Researcher: A tryptophan beside the active-site cysteines marks this site on our target, thioredoxin. The binder is an antibody Fv.

The target sequence is MKPVNVTDANFQAEVLNSDLPVLVDFWAAWCGPCRMMGPVIDEIAGEYEGKLKVCKMNVDENPNTPTKYGIMSIPTLILFKDGAPVKKLIGFRPKNDIIAELGI

The starting design is VH: EVQLVESGGGLVKPGGSLRLSCAASGFTFKYVPMHWVRQTPEKRLEWVATIVPSSGRTYFPDSVKGRFTISRDNAKNSLYLQMNSLRAEDTAVYYCARLAPIDDDDYFSGIDVWGQGTTVTVSS VL: DIVMTQTPLSLSVTPGQPASISCKSSQRLPSYKGITFLNWYLQKPGQSPQLLIYYASNRFSGVPDRFSGSGSGTDFTLKISRVEAEDVGVYYCMQSTDILLTFGGGTKVEIK

A model of the two together, with the target as the first chain:
């Protein structure tokens, strides 16, 4: 399962209205640590299929949602449950660190 | 040859404003995020601002947020720092800095080129 | 919010002798495939900083092999195997795990 690309236009439907917990990866193409974390996020999406929805948002193409959630740096991961942010990780992490820190 | 040349530094009183400029050459400026980094009289280096190339998103540490703005003019290969409500602790040499460009096989995310710096002195 | 602490604040080194500079982060800098986003810069007298080491241990283009970086987690080291007169200046570590860059306080290296 690949991560779902989300935008300012579909964030409500794909993230906030999801029946599953949603992990959102805020990234940009020029960001080295973000690009390195991409394959890690892909692995999590595959391993947690059916338990966790994994989304990616390009902050260069989508200015509104990152501002609304106070994204002050990238990469940033936010875990959403029932339409609310519940955990936030700033900076690059390998897979096992993400799993441990998010409790997933 | 990649070059970054800063200008606009000077003496300013507390509460004043100053605008710094950086002229870039030797690379495709419009594709590269740019930084301002300052060096205090105590020789501490502090990141001050970043602007991304396409969306114009900007990033600041808390120490300058709300007082400084960063902008770019991709047609002129120019980067700017507008500094308002200046304080004595803003006294520093201000460097224009390039985030190292990435290709498909390189994840480097640091600064690879620095300008020569321009001096800002905030005093009564 | 990652604080980088360098020691010592200064070194006075006899030419040809080794030098070692420590950089400690306030929190663990994660690594992936041998890559940690920890960089070293040298600012020679009257110059702007220049990149020496990236990924904790990779020498930047044109950097002599007497410079080496190592470390992981919270503890990082820059070593100069044989200090030369041109190595005088202030050395800074910098973390770039995200876009909010933070620098160490600097280590001045002098020849005695």
């Amino acid at each position: 399962m690949k991560p779902v690309n989300v935008t300012d236009a579909n964030f409500q439907a794909e993230v906030l209205n999801s029946d599953l917990p949603v992990l959102v990866d805020f990234w940009a193409a020029w960001c080295g640590p973000c690009r390195m974390m991409g394959p890690v996020i892909d692995e999590i999406a595959g391993e947690y299929e059916g338990k966790l929805k994994v989304c990616k948002m390009n902050v260069d193409e989508n200015p509104n949602t990152p501002t609304k959630y106070g994204i002050m740096s990238i990469p940033t991961l936010i875990l959403f449950k029932d339409g609310a942010p519940v955990k936030k990780l700033i900076g690059f992490r390998p897979k096992n660190d993400i799993i441990a820190e998010l409790g997933i | 040859e990649v070059q970054l040349v800063e200008s606009g530094g000077g003496l300013v009183k507390p509460g004043g404003s100053l605008r710094l400029s950086c002229a870039a050459s030797g690379f495709t400026f419009k594709y590269v995020p740019m930084h301002w980094v300052r060096q205090t009289p105590e020789k501490r280096l502090e990141w001050v601002a970043t602007i991304v190339p396409s969306s114009g998103r900007t990033y600041f540490p808390d120490s300058v947020k709300g007082r400084f703005t960063i902008s770019r003019d991709n047609a002129k290969n120019s980067l700017y720092l507008q500094m308002n409500s200046l304080r004595a602790e803003d006294t520093a040499v201000y460097y224009c800095a390039r985030l190292a460009p990435i290709d498909d096989d390189d994840y480097f995310s640091g600064i690879d080129v620095w300008g020569q710096g321009t001096t800002v002195t905030v005093s009564s | 919010d990652i604080v980088m602490t360098q020691t010592p604040l200064s070194l006075s080194v006899t030419p040809g002798q080794p030098a070692s500079i420590s950089c400690k982060s306030s929190q663990r800098l994660p690594s992936y495939k041998g890559i940690t986003f920890l960089n070293w810069y040298l600012q020679k007298p009257g110059q702007s900083p220049q990149l020496l080491i990236y990924y904790a241990s990779n020498r930047f283009s044109g950097v002599p092999d007497r410079f080496s970086g190592s470390g992981s987690g919270t503890d990082f080291t820059l070593k100069i195997s044989r200090v030369e007169a041109e190595d005088v200046g202030v050395y800074y570590c910098m973390q770039s795990t995200d876009i909010l860059l933070t620098f160490g306080g600097g280590t001045k290296v002098e020849i005695k």

Modeller: Every structure and outcome here is computed, and none rests on a binding measurement. Numbering runs sequentially along each chain. Binder residues carry HC or LC, for heavy or light chain, and the rest are the target's.

Researcher: LC F37, in CDR-L1, rests against target P33 and M36. Does LC F37L gain or lose predicted affinity relative to the start?

Modeller: Neither, so the start remains the current lead. Leucine keeps both contacts, which suggests that this nonpolar patch does not require an aromatic ring.

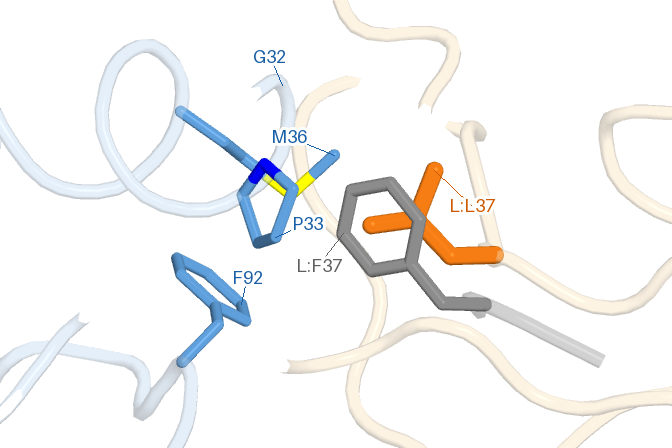
LC F37L is shown near P33 and M36, with the old side chain gray, the new one orange and target residues blue. Throughout, dashed lines are the polar contacts of just the one model drawn; the description keeps to bonds found in a majority of the models.

Researcher: LC L100, in CDR-L3, touches S73. Would LC L100P make a stronger or weaker candidate?

Modeller: Far weaker, the predictions say. No reliable pose emerges, so its contacts are unknown. Proline restricts the backbone and lacks an amide hydrogen, which may disturb this loop.

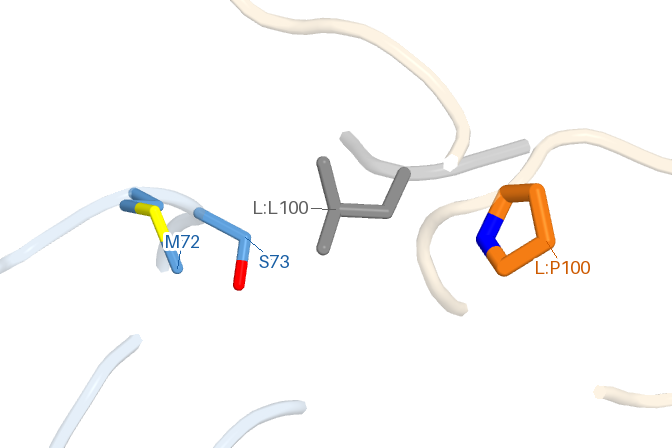
LC L100P is shown beside target M72 and S73.

Researcher: HC S54, in CDR-H2, hydrogen-bonds to D60, while LC T97, in CDR-L3, lies against G91 and F92 and pairs backbones with F92. Is the mutant with HC S54D and LC T97A a poorer binder?

Modeller: No, it is predicted to be equivalent, and neither edit is kept. Aspartate finds no lasting contact, and alanine loses the packing but retains the backbone bond, which may be what matters more.

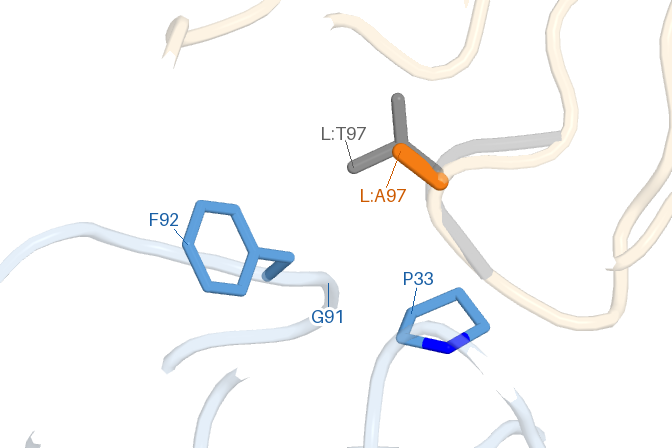
LC T97A is shown beside target G91 and F92.

Researcher: In CDR-L1, LC S31 grazes F92 and P94, and LC I35 meets M36. LC L100 touches S73. How does binding shift with LC S31G, LC I35F and LC L100Y?

Modeller: Predicted binding shifts downward, and the mutant cannot be placed with confidence. Bulkier rings or a looser loop could be responsible, but no edit is isolated.

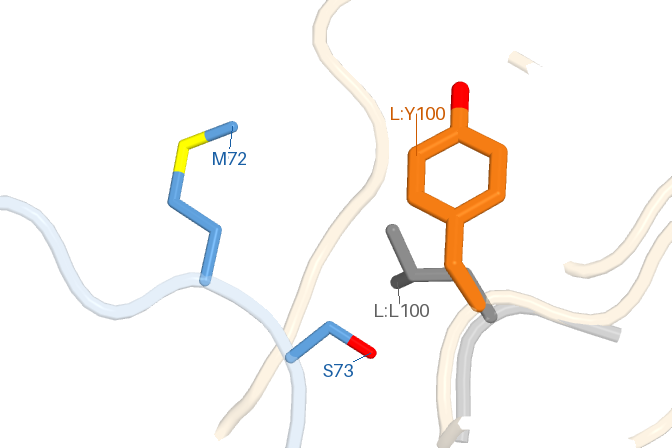
LC L100Y is shown beside target M72 and S73.

Researcher: LC I99, in CDR-L3, contacts W30 and S73, and its backbone bonds to S73 and I74. After LC I99L, with LC I35L beside M36, does the antibody bind more or less avidly?

Modeller: Apparently neither; modelled binding is unchanged, and the current lead stays. LC L35 still meets M36, while LC L99 trades the backbone bond to I74 for packing against it. These similar nonpolar side chains seem interchangeable here.

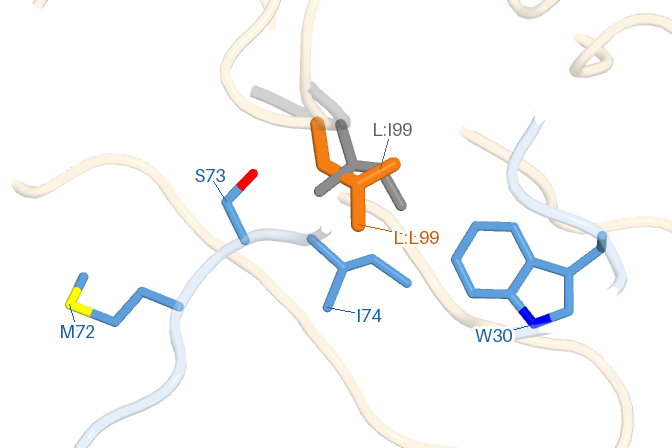
LC I99L is shown among target W30, S73 and I74.

Researcher: LC Y32, in CDR-L1, covers M36, V40 and F92, and LC F37 covers P33 and M36. Do LC Y32F and LC F37Y together gain or lose affinity?

Modeller: They lose predicted affinity. One edit removes a hydroxyl and the other adds one, and without a dependable pose I cannot say which matters.

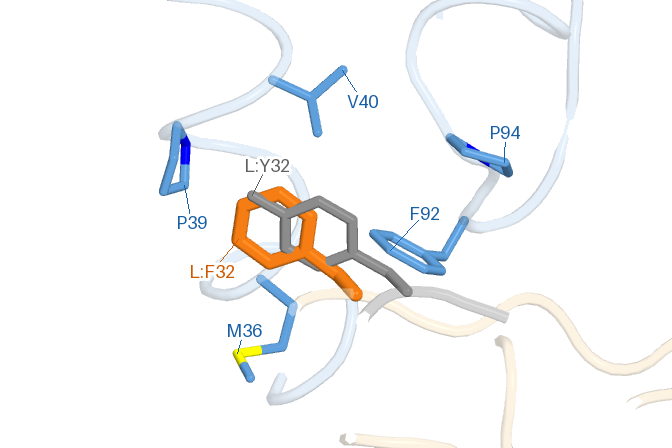
LC Y32F is shown near target M36, V40 and F92.

Researcher: HC Y107, in CDR-H3, lies along G32, R35 and M36, and LC L100 sits on S73. Would HC Y107R with LC L100E be a stronger or weaker candidate?

Modeller: Weaker, as modelled, with no trustworthy arrangement on the target. Arginine might be repelled by target R35, though the new glutamate could equally be the cause.

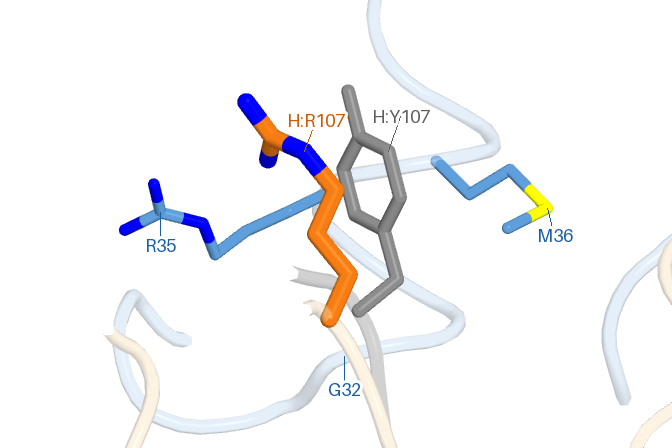
HC Y107R is shown near target G32, R35 and M36, with the mutant laid onto the earlier design's pose.

Researcher: LC D98, in CDR-L3, hydrogen-bonds to S73 and touches both it and I90. Is LC D98N a poorer binder?

Modeller: No, it is computed to be equivalent, and it is not carried forward. Asparagine only brushes the target, and neighbouring backbone bonds to F92 and S73 disappear. The contacts do not explain why that is tolerated.

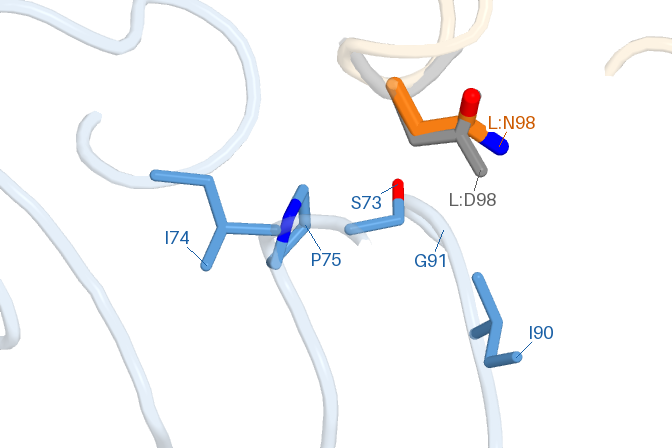
LC D98N is shown near target S73, I74 and I90.

Researcher: Returning to LC F37, over P33 and M36, how does binding shift, if at all, with LC F37T?

Modeller: Downward, in the predictions, and the pose is uncertain. Since leucine is tolerated, threonine is probably too short or too polar for this patch.

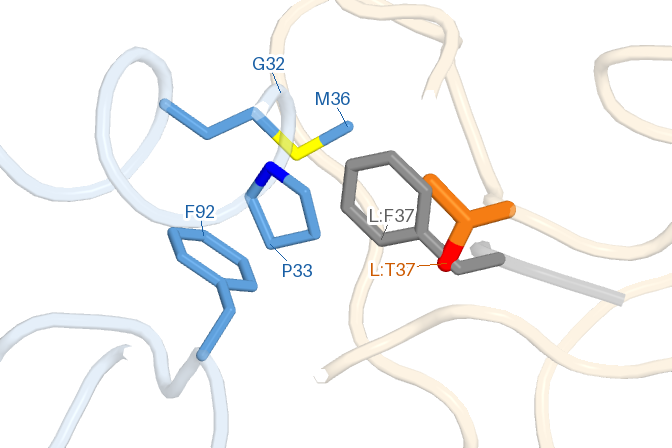
LC F37T is shown near target P33, M36 and F92.

Researcher: LC P30, in CDR-L1, contacts F92, R93 and P94. LC F37 meets P33 and M36, and HC Y107 meets G32, R35 and M36. After HC Y107F, LC P30F and LC F37S, is binding more or less avid?

Modeller: It is expected to be less avid, and no clear pose results. Serine at LC 37 may share threonine's shortcoming, but the other edits could contribute.

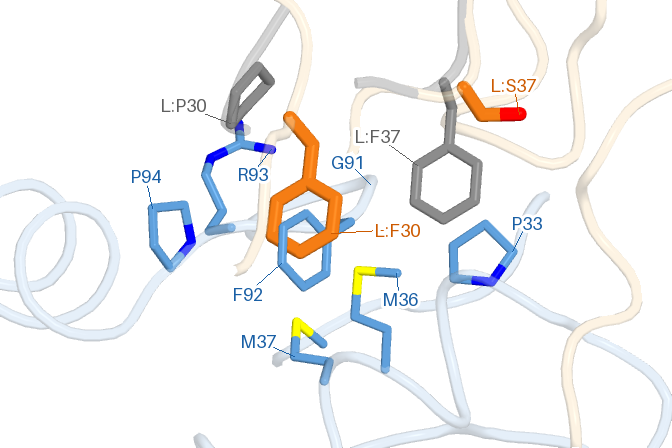
LC P30F and LC F37S are shown near target P33, M36, F92 and P94, with the mutant laid onto the earlier design's pose.

Researcher: HC L99, in CDR-H3, leans on the tryptophan, W30, while LC D98 bonds to S73 and touches I90. Does HC L99H with LC D98Q gain or lose affinity?

Modeller: It gains predicted affinity, so both edits enter the current lead. Histidine stays against W30, glutamine keeps the S73 bond, and the LC L100 backbone now bonds to S73. A ring may suit W30 better, but this mutant cannot divide the credit.

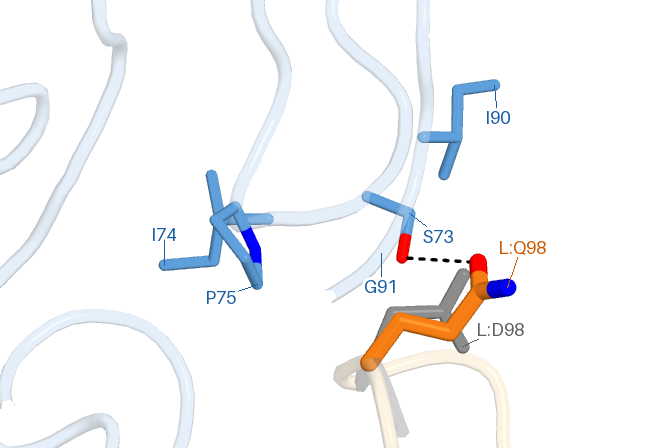
LC D98Q is shown near target S73, I74 and I90.

Researcher: LC I99 touches W30 and S73, bonding to S73 and I74 through its backbone alone. Would LC I99T be a stronger or weaker candidate?

Modeller: Far stronger, by prediction, and it becomes the current lead. Threonine keeps those bonds, nestles against W30, C31 and I74, and adds side-chain hydrogen bonds to S73 and the I74 backbone. Its hydroxyl probably satisfies polar groups that isoleucine and leucine side chains cannot.

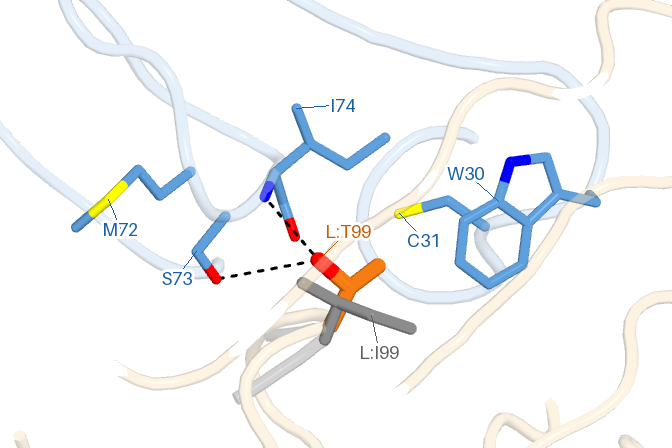
LC I99T is shown among target W30, C31, S73 and I74.

Researcher: Take that threonine, with those contacts, and HC Y107, along G32, R35 and M36. Is the mutant with HC Y107S and LC T99S a poorer binder than the current lead?

Modeller: Yes, it is predicted to be far poorer, and neither edit is kept. LC S99 preserves the hydrogen bonds but loses packing against C31 and I74, while HC S107 makes no consistent contact. Lost packing is the likely cause, at either position or both.

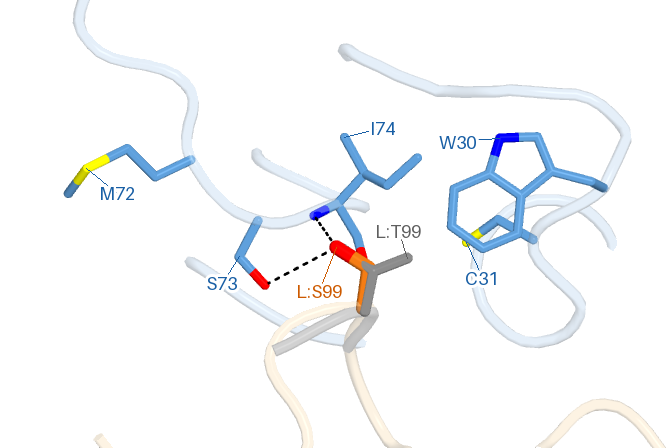
LC T99S is shown among target W30, C31, S73 and I74.

Researcher: HC H99 rests on W30. How does binding shift when HC H99L restores the leucine?

Modeller: Computed binding shifts downward, so histidine stays. Leucine still touches W30, but HC I102 loses contact with W30, and LC T99 with C31. This isolates a benefit of histidine, perhaps in seating the residues around the tryptophan.

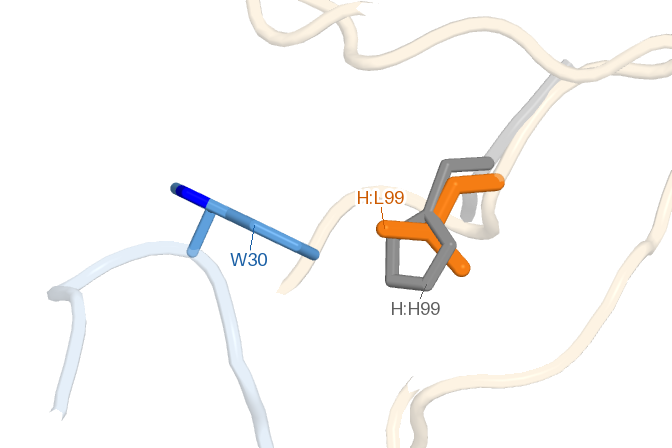
HC H99L is shown beside target W30.

Researcher: HC Y31, in CDR-H1, has no stable contact. HC I102, in CDR-H3, touches W30 and R35, and LC T97 pairs backbones with F92. After HC Y31D, HC I102W and LC T97L, is binding more or less avid?

Modeller: More avid, as modelled, and all three join the current lead. HC W102 spreads over A29, W30 and R35 and bonds to the A29 backbone. LC L97 adds packing against G91 and F92, and HC H99 gains a bond to the W30 backbone. HC D31 stays out of contact. Fuller coverage plausibly helps, but no single edit can be credited.

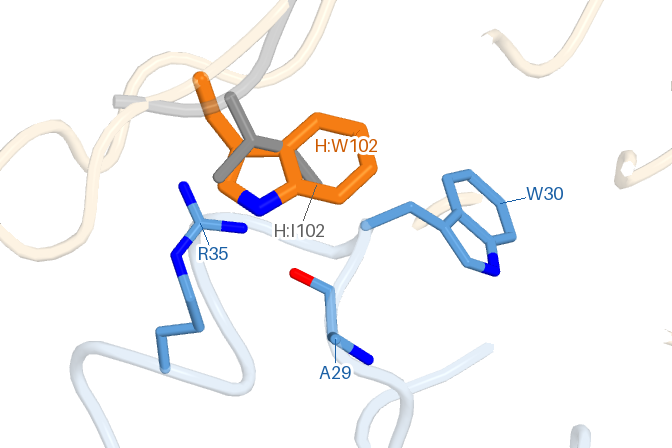
HC I102W is shown near target A29, W30 and R35.

Researcher: Which design comes out best overall?

Modeller: That one, which is predicted to bind far better than the start and has a confidently modelled interface. It carries HC Y31D, HC L99H, HC I102W, LC T97L, LC D98Q and LC I99T.

Its sequence is VH: EVQLVESGGGLVKPGGSLRLSCAASGFTFKDVPMHWVRQTPEKRLEWVATIVPSSGRTYFPDSVKGRFTISRDNAKNSLYLQMNSLRAEDTAVYYCARHAPWDDDDYFSGIDVWGQGTTVTVSS VL: DIVMTQTPLSLSVTPGQPASISCKSSQRLPSYKGITFLNWYLQKPGQSPQLLIYYASNRFSGVPDRFSGSGSGTDFTLKISRVEAEDVGVYYCMQSLQTLLTFGGGTKVEIK

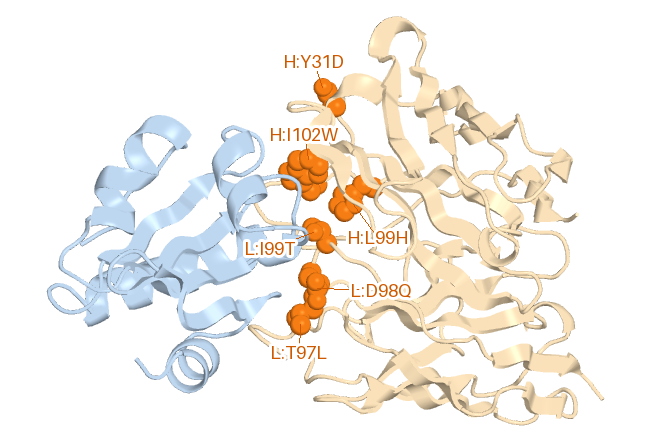
The whole final complex is shown with the target pale blue, the binder pale orange and side chains that differ from the start as orange spheres.

Researcher: What does this target want from a binder?

Modeller: The predictions favor side chains that pack around W30 while hydrogen-bonding to nearby target backbone. The clearest cases are threonine at LC 99, reaching I74, and histidine at HC 99. Tryptophan at HC 102, leucine at LC 97 and glutamine at LC 98 have support only in combinations.

They also favor nonpolar cover over P33, M36 and F92, with phenylalanine or leucine at LC 37. The tyrosines at LC 32 and HC 107 share the cover of M36, though neither is varied alone. They argue against proline at LC 100, a small polar residue at LC 37, and shrinking HC 107 and LC 99 to serine together.